Scientist: The target is an ester cyclase from Natrialbaceae, possibly a single domain: MSGLETEKELAEEFVLAAFEKDDRRTIRRMLTSDALVYTPNVPGPGLDVDEFESQILDAFHGAFPDLSIAVESLVSEGATVVCRFTMTGTHEGVFRGIEPSGETVLVTGVVELRLTGSGIADVWQTTDSLALLEQIAAYDHENVRGERGS

The starting design is a 76-residue minibinder: SKEAVKEFKKEMREKVEEMKKQASPEKAERMEELYEILMKHLDKAPGKNPPSPEKLQKLMRLIKAYLIGRLREIAQ

Backbone model:
């Protein structure tokens, strides 16, 4: 177990840097130059670091400036590490076309990393987007003019 | 308020301790770890402004619901 702590520590550091701290310097240092990020929100061959920052991180941090991560599980085998976490935040910016609702959210997410000697080469990232959208849309779109509906 | 957070943590601790008494040692350790993890969300201060009392209460309700569900899952 102790022989795997470095991989688990790297995964936790990456997740916190990306989704809580918004620490782009640390993210870029940890990823290899050719690293790709895969996410259900953007089908295709994967996002490079510039696209990951602009399409995923800017969207999350723009909409939820107070993101907080608590790591629930870390599993390592070979060069692969999986991190499952809870994420909280307050919806204070536009997210997927939804105007800030002020709602507080709590969702789960998972990041799977493939590690190499030169850094993180692949990232599989998902957040429970259905739960997230339900919490900001179901709680808030009924507040229009103080009544149900529109 | 800081007092509301303290009282909430006490309430959650009591629920976790009750569940741990009925659980195997391995499950009890998982329950304890879950408690510690989730309470970290209440220990972090976003930005320079504390959350409004309303936002704090919403967060506590979400944490409680998630904790209770996960405790039941671990207990099975």
């Amino acid at each position: 177990m102790s022989g795997l702590e470095t991989e688990k520590e790297l995964a936790e550091e990456f997740v916190l840097a990306a989704f809580e701290k918004d620490d782009r310097r640390t993210i870029r240092r940890m990823l290899t130059s050719d690293a790709l990020v895969y996410t259900p929100n953007v089908p295709g061959p994967g996002l490079d670091v510039d696209e990951f920052e602009s399409q995923i991180l800017d969207a999350f941090h723009g909409a939820f400036p107070d993101l907080s991560i608590a790591v629930e599980s870390l599993v390592s085998e070979g060069a692969t590490v999986v991190c499952r976490f809870t994420m909280t935040g307050t919806h204070e910016g536009v997210f997927r076309g939804i105007e800030p609702s002020g709602e507080t959210v709590l969702v789960t997410g998972v990041v799977e990393l493939r590690l190499t000697g030169s850094g993180i080469a692949d990232v599989w990232q998902t957040t429970d987007s259905l739960a997230l959208l339900e919490q900001i849309a179901a709680y808030d779109h009924e507040n229009v003019r103080g009544e149900r509906g529109s | 308020s800081k007092e509301a957070v303290k009282e909430f943590k006490k309430e959650m601790r009591e629920k976790v301790e009750e569940m741990k008494k009925q659980a195997s040692p391995e499950k009890a350790e998982r329950m304890e770890e879950l408690y510690e993890i989730l309470m970290k969300h209440l220990d972090k201060a976003p930005g320079k402004n504390p959350p409004s009392p309303e936002k704090l209460q919403k967060l506590m309700r979400l944490i409680k619901a998630y904790l209770i569900g996960r405790l039941r899952e671990i207990a099975q």

How does it sit?

Colleague: Its second and third helices lie across the target's strands. Binder Leu34, Ile37 and His41 cover the stretch from target Ser68 to Glu72, while binder Leu59, Leu62 and Tyr66 cover Thr104 to Thr108. Salt bridges line the edges. All structures and binding effects here are computed estimates, untested by experiment.

Scientist: Mutations always refer to the binder, and the parent is the best design so far. Leu38 grazes target Thr86, while Arg70 forms a salt bridge with target Glu72 near Arg84. Is L38V with R70E predicted to improve on the parent?

Colleague: No, it's a step backward, with no reliable docking. Glutamate could repel target Glu72, though the smaller valine may also matter.

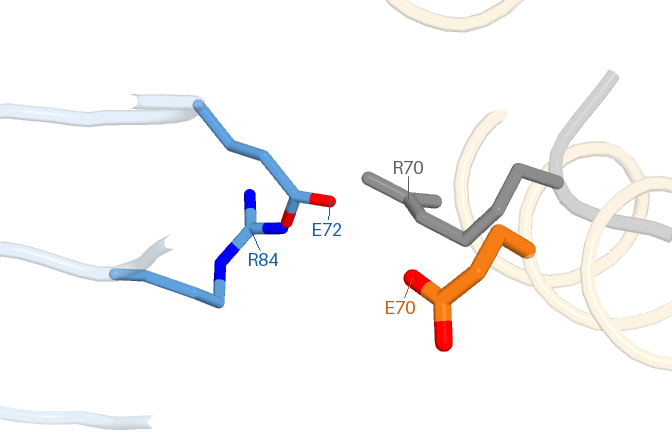
R70E beside target Glu72 and Arg84, with the old side chain gray, the new one orange and target residues blue. Throughout, dashed lines are the polar contacts of just the one model drawn; a bond that most other predictions lack is treated as absent in the text.

Scientist: Ile63 just brushes target Leu106. What is the consequence of I63M?

Colleague: Predicted binding is about the same. Flexible methionine settles against that leucine, apparently without adding much.

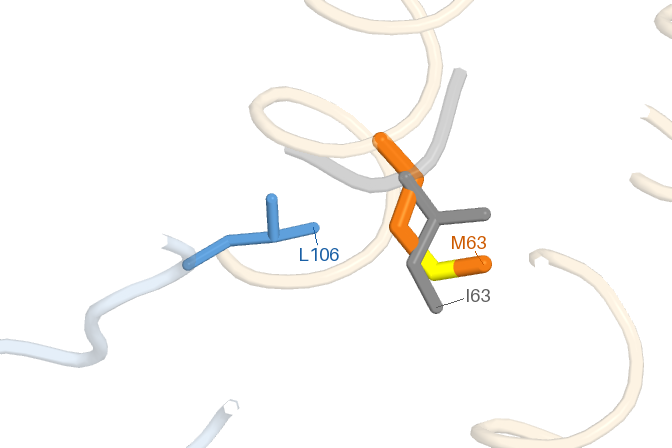
I63M beside target Leu106.

Scientist: Would L38N with I63W, replacing those light contacts with target Thr86 and Leu106, hurt?

Colleague: Yes, it's predicted to hurt, and the placement becomes uncertain. Tryptophan may be too bulky, or asparagine too short for a useful hydrogen bond.

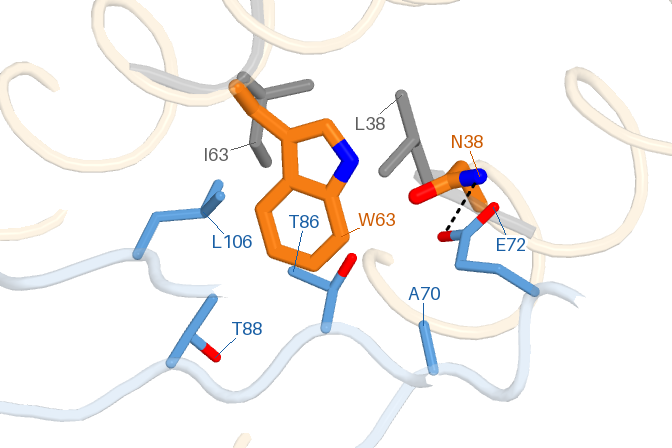
I63W and L38N near target Glu72, Thr86 and Leu106.

Scientist: Leu62 rests on target Thr104, Val105 and Leu106, and Arg70 pairs with target Glu72. Does L62N with R70N damage binding?

Colleague: It does; predicted binding suffers, and no dependable pose emerges. Giving up both hydrophobic packing and a salt bridge is the likely cost.

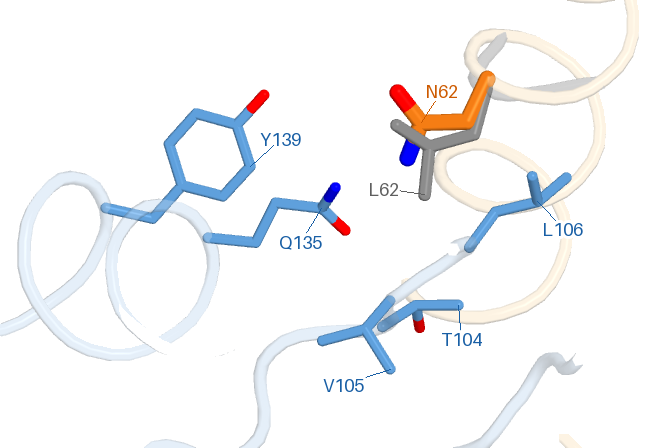
L62N overlaid on the parent's pose, near target Thr104, Val105 and Leu106.

Scientist: His41 hydrogen-bonds to target Ser68, Thr86 and Thr88 and packs around Ala70; Glu54 has no steady contact. Is H41F with E54P favourable?

Colleague: Unfavourable in the prediction, with no convincing fit. Phenylalanine might crowd the site, or proline might disrupt the third helix.

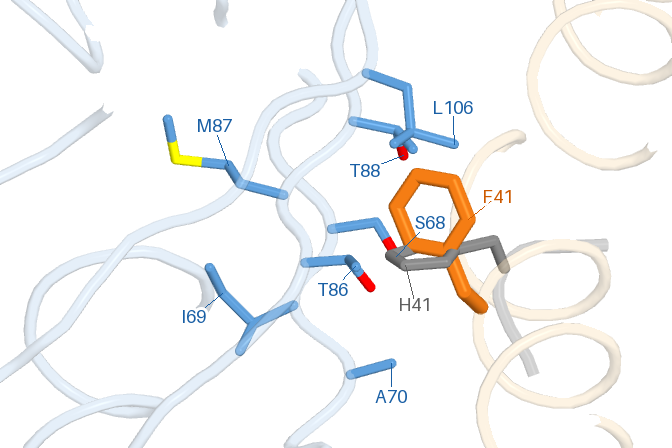
H41F overlaid on the parent's pose, near target Ser68, Ala70, Thr86 and Thr88.

Scientist: E29A changes a residue without target contacts, and H41L replaces that same hydrogen-bonding histidine. Does this variant bind more tightly?

Colleague: Yes, it's predicted to, and it becomes the parent. Leu41 packs against target Ser68, Ala70 and Thr88, while Ala29 stays clear. The histidine's hydrogen bonds seem dispensable, and leucine may suit this patch of small side chains, though neither mutation is isolated.

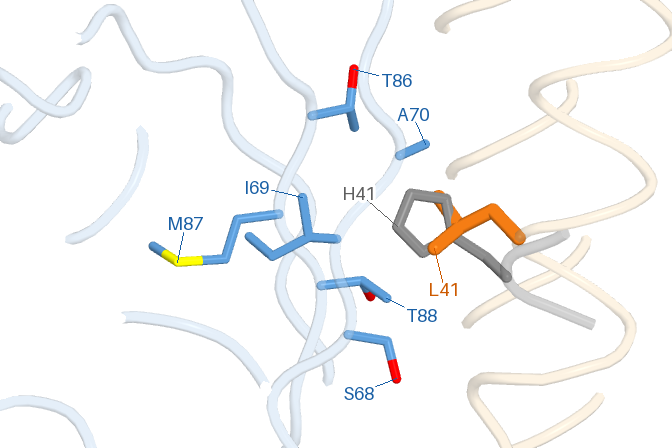
H41L among target Ser68, Ala70, Thr86 and Thr88.

Scientist: Is L62E with R70E, at the contacts with target Thr104 to Leu106 and with Glu72, an improvement?

Colleague: No, it's a large predicted step backward, without a trustworthy pose. One acid would face a hydrophobic patch and the other an acid, both probably costly.

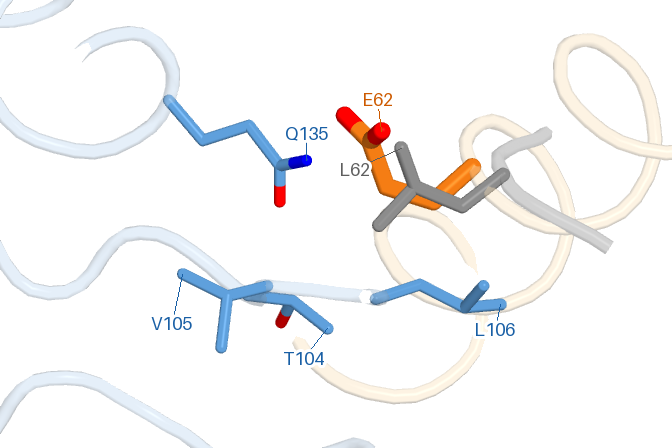
L62E near target Thr104, Val105, Leu106 and Gln135.

Scientist: Ala45 lightly touches target Asp66, Ser68 and Thr88, and Ile63 skims target Leu106. What does A45V with I63M do?

Colleague: It reduces predicted binding and leaves the docking unresolved. Since I63M alone was neutral earlier, suspicion falls on valine, which is bulkier than alanine and less comfortable in a helix.

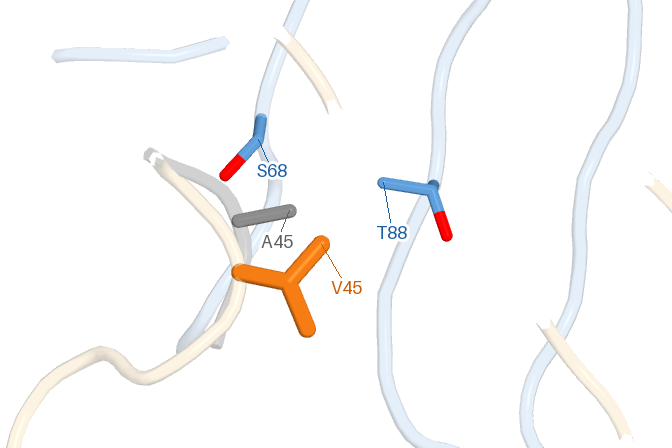
A45V beside target Ser68 and Thr88.

Scientist: In this parent, Leu38 has no steady target contact. Would L38Q hurt?

Colleague: No, it should help, according to the prediction, and it's carried forward. Gln38 hydrogen-bonds to target Glu72 and Thr86, although binder Tyr66 loses its packing on target Thr108. Glutamine seems to combine the reach and polar tip these partners need.

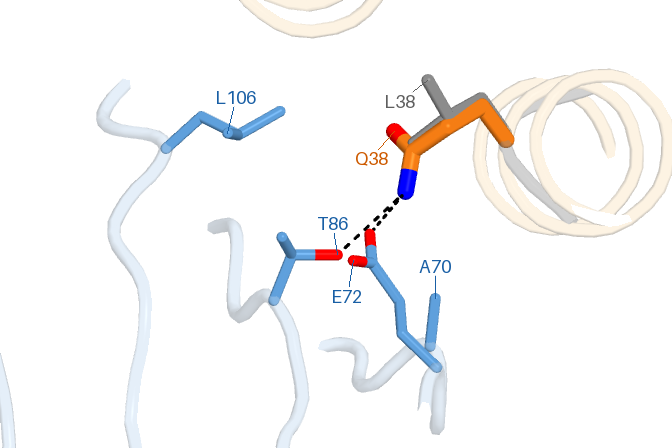
L38Q near target Glu72 and Thr86.

Scientist: Lys55 lies against target Thr90 and forms a salt bridge with Glu92; Glu33 contacts nothing on the target. Does E33R with K55Q damage binding?

Colleague: It does in the model. Gln55 only grazes target Thr90, Glu92, Gly102 and Thr104, and Arg33 finds no partner. The salt bridge apparently goes without a replacement.

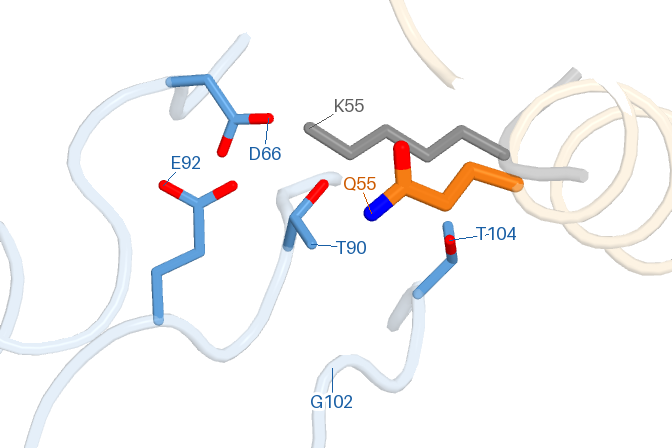
K55Q near target Thr90, Glu92, Gly102 and Thr104.

Scientist: Now K55Q, replacing that same lysine, comes with G47K, at a glycine with no steady contact. Favourable or unfavourable?

Colleague: Favourable, as predicted, so this is the new parent. Gln55 hydrogen-bonds to the backbone of target Gly102, and its own backbone bonds to target Thr104. Lys47 makes no lasting contact, but binder Lys48 now meets target Asp66 and the backbones of Glu20 and Leu67. Replacing glycine may steady the helix end; the value of K55Q seems to depend on its companion.

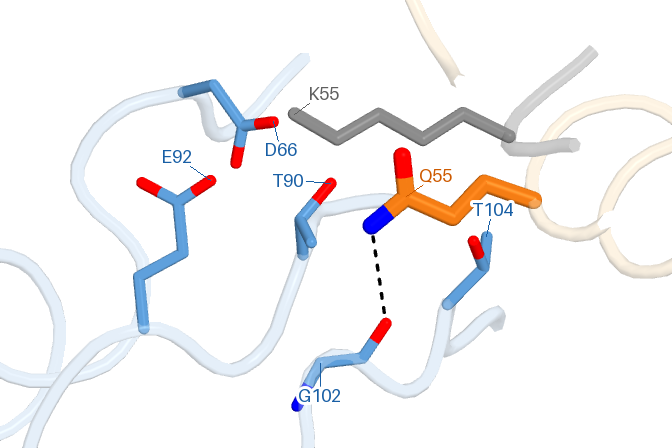
K55Q with target Thr90, Glu92, Gly102 and Thr104.

Scientist: Ala45 brushes target Ser68 and Thr88, and Leu59 packs against target Thr88 and Thr104. Does A45N with L59N bind more tightly?

Colleague: No, predicted binding is much weaker, and the pose is uncertain. Asparagine probably covers the threonines' methyl groups poorly and may crowd the alanine's space.

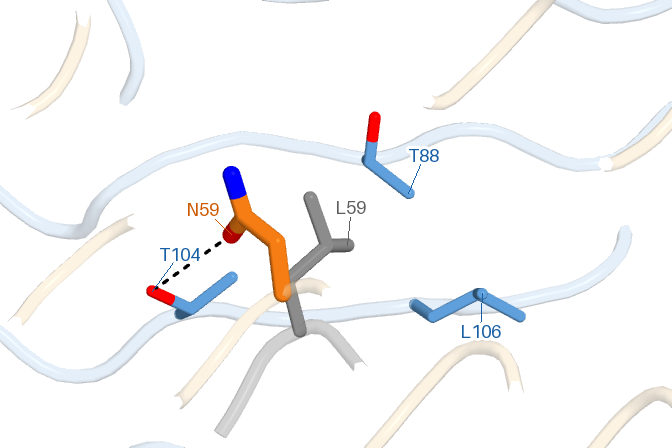
L59N near target Thr88, Thr104 and Leu106.

Scientist: Lys58 pairs with target Glu103 and leans on Thr104. Is K58E an improvement alongside A45L, at the alanine by target Ser68 and Thr88?

Colleague: No, it's predicted to be far worse, with no credible docking. Charge reversal would turn attraction into repulsion, and leucine may not fit at position 45.

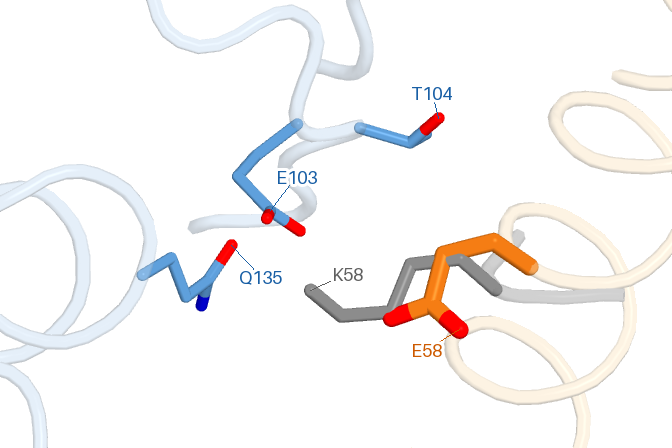
K58E near target Glu103, Thr104 and Gln135.

Scientist: Leu41 sits on target Ser68, Ala70 and Thr88. What follows from L41I alone?

Colleague: Greatly reduced predicted binding. Ile41 keeps Ala70 and Thr88 but loses Ser68, and binder Lys48 lets go of target Glu20, Asp66 and Leu67. Isoleucine is the same size but branches closer to the backbone, which may shift how the helix sits.

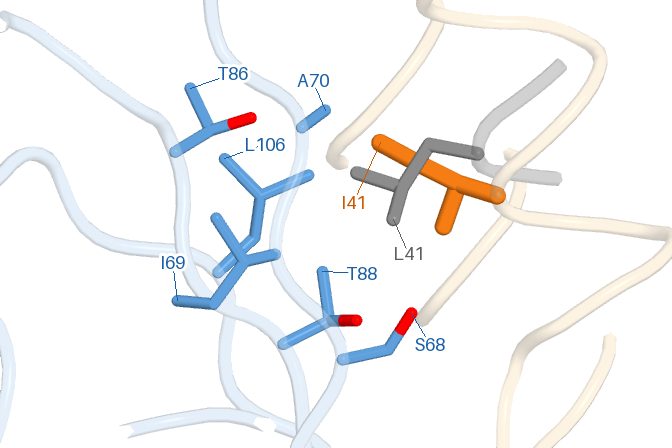
L41I among target Ser68, Ala70 and Thr88.

Scientist: Asn49, in the binder's loop, hydrogen-bonds to target Asp66 and Glu92; Pro46 and Leu71 have no steady contacts here. Would P46V, N49K and L71F together hurt?

Colleague: No, they're expected to help, and all are kept. Lys49 packs on target Asp66 and forms a salt bridge with Glu92. Binder Leu41 also gains target Ile69, and binder Lys44 gains target Ser68. A positive charge suits this acidic edge, but Val46 and Phe71, though off the interface, could contribute through the fold.

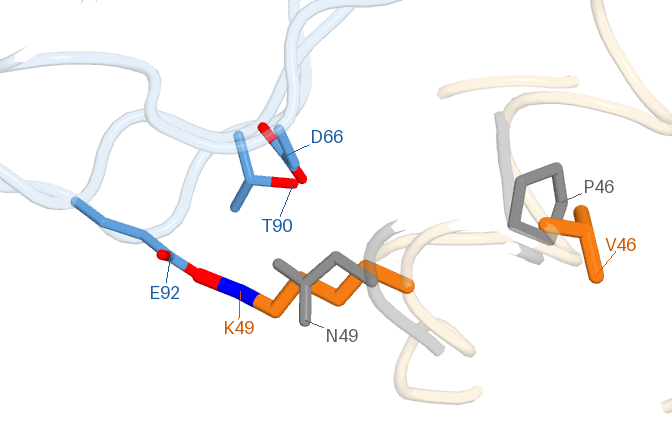
N49K and P46V near target Asp66, Thr90 and Glu92.

Scientist: Leu41 now covers target Ser68 to Ala70 and Thr88, and Gln55 bonds to target Gly102 and Thr104. Does L41V with Q55N damage binding?

Colleague: It does, severely in the prediction, and no clear pose remains. Both replacements are shorter and may fall short of their partners. Valine also shares isoleucine's early branching.

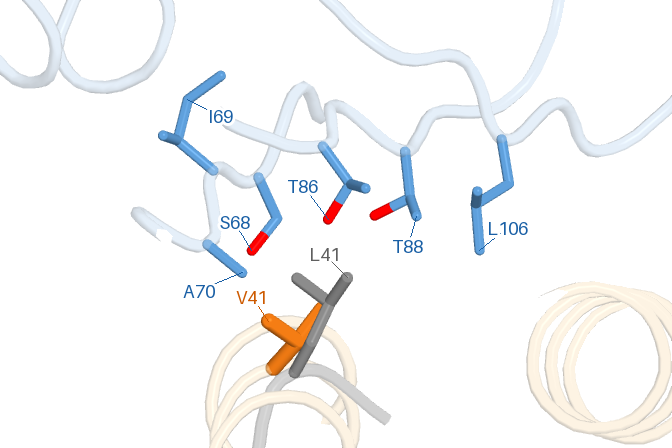
L41V near target Ser68, Ile69, Ala70 and Thr88.

Scientist: Gln38 bonds to target Glu72 and Thr86, while Arg70 now merely sits near the like-charged target Arg84. Is Q38M with R70N favourable?

Colleague: It looks neutral in the model, so the parent stays. Met38 only skims target Glu72, Thr86 and Leu106, and Asn70 makes no steady contact. Nearby contacts rearrange, with binder Tyr66 bonding to target Thr86 and binder Gln55 releasing target Gly102. Relief from repulsion may offset the lost hydrogen bonds.

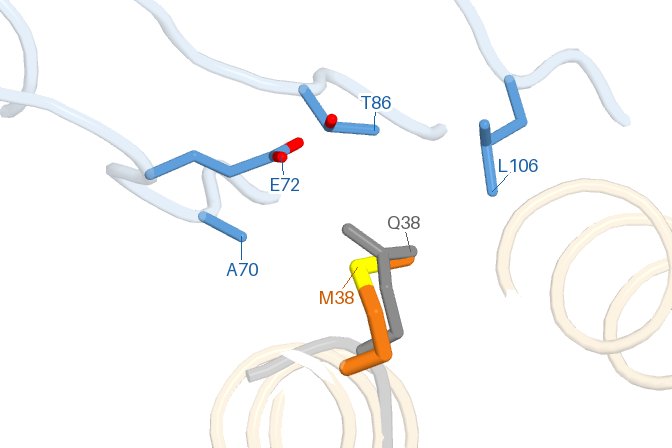
Q38M near target Glu72, Thr86 and Leu106.

Scientist: Pro51, in the loop, has no steady contact, and Ile63 still grazes target Leu106. Does P51L with I63M bind more tightly?

Colleague: Yes, predicted binding tightens, making this the parent. Leu51 packs on target Thr104 and Met63 on target Leu106. Binder Lys49 gains a hydrogen bond to target Thr90, though binder Lys48 loses its bond to target Glu20. Given I63M's earlier neutrality, added coverage from Leu51 is plausible, but P51L isn't isolated.

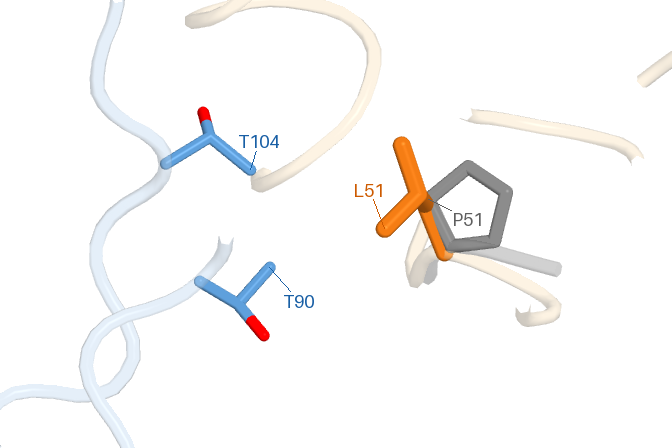
P51L near target Thr90 and Thr104.

Scientist: Gln38 holds target Glu72 and Thr86, Ala45 brushes target Ser68 and Thr88, and Gln55 engages target Gly102 and Thr104. Is Q38M with A45V and Q55K an improvement?

Colleague: No, it's a large predicted setback. Met38 and Val45 make only glancing contacts. Lys55 packs on target Thr90 and keeps the backbone bond to Thr104, but loses Gly102 without regaining the Glu92 salt bridge. Binder Lys49 also loses target Asp66 and Thr90. The lost hydrogen bonds probably add up, though no single mutation can be blamed.

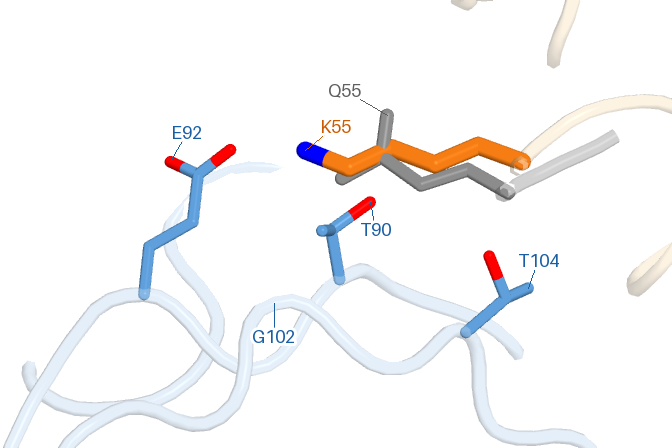
Q55K near target Thr90, Glu92, Gly102 and Thr104.

Scientist: Which design is best overall?

Colleague: The one carrying E29A, L38Q, H41L, P46V, G47K, N49K, P51L, K55Q, I63M and L71F. It has a confidently modelled interface and is predicted to bind far better than the start.

Its sequence is: SKEAVKEFKKEMREKVEEMKKQASPEKAARMEELYEIQMKLLDKAVKKKPLSPEQLQKLMRLMKAYLIGRFREIAQ

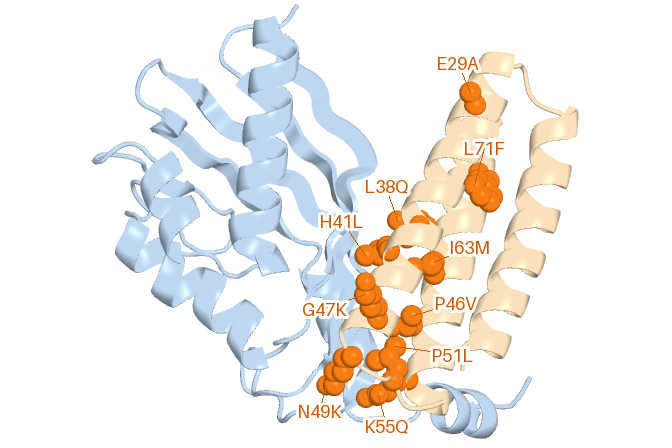
The final complex, with the target pale blue, the binder pale orange and side chains that differ from the start as orange spheres.

Scientist: What does this target want from a binder?

Colleague: The predictions favor hydrophobic packing on its strands, with polar partners alongside. The clearest preferences are binder Leu41 over target Ser68 to Ala70 and Thr88, and binder Gln38 reaching target Glu72 and Thr86. Binder Leu51, Leu59, Leu62, Met63 and Tyr66 cover target Thr104 to Leu106, while binder Gln55, in the right context, bonds to target Gly102. Lysines at binder positions 44, 48, 49 and 58 meet the acidic rim of target Glu20, Asp66, Glu92 and Glu103.

The predictions argue against isoleucine or valine at binder position 41. They also discourage enlarging Ala45, putting polar residues at 59 or 62, and placing acids at 58 or 70, though those lessons all come from combined mutations.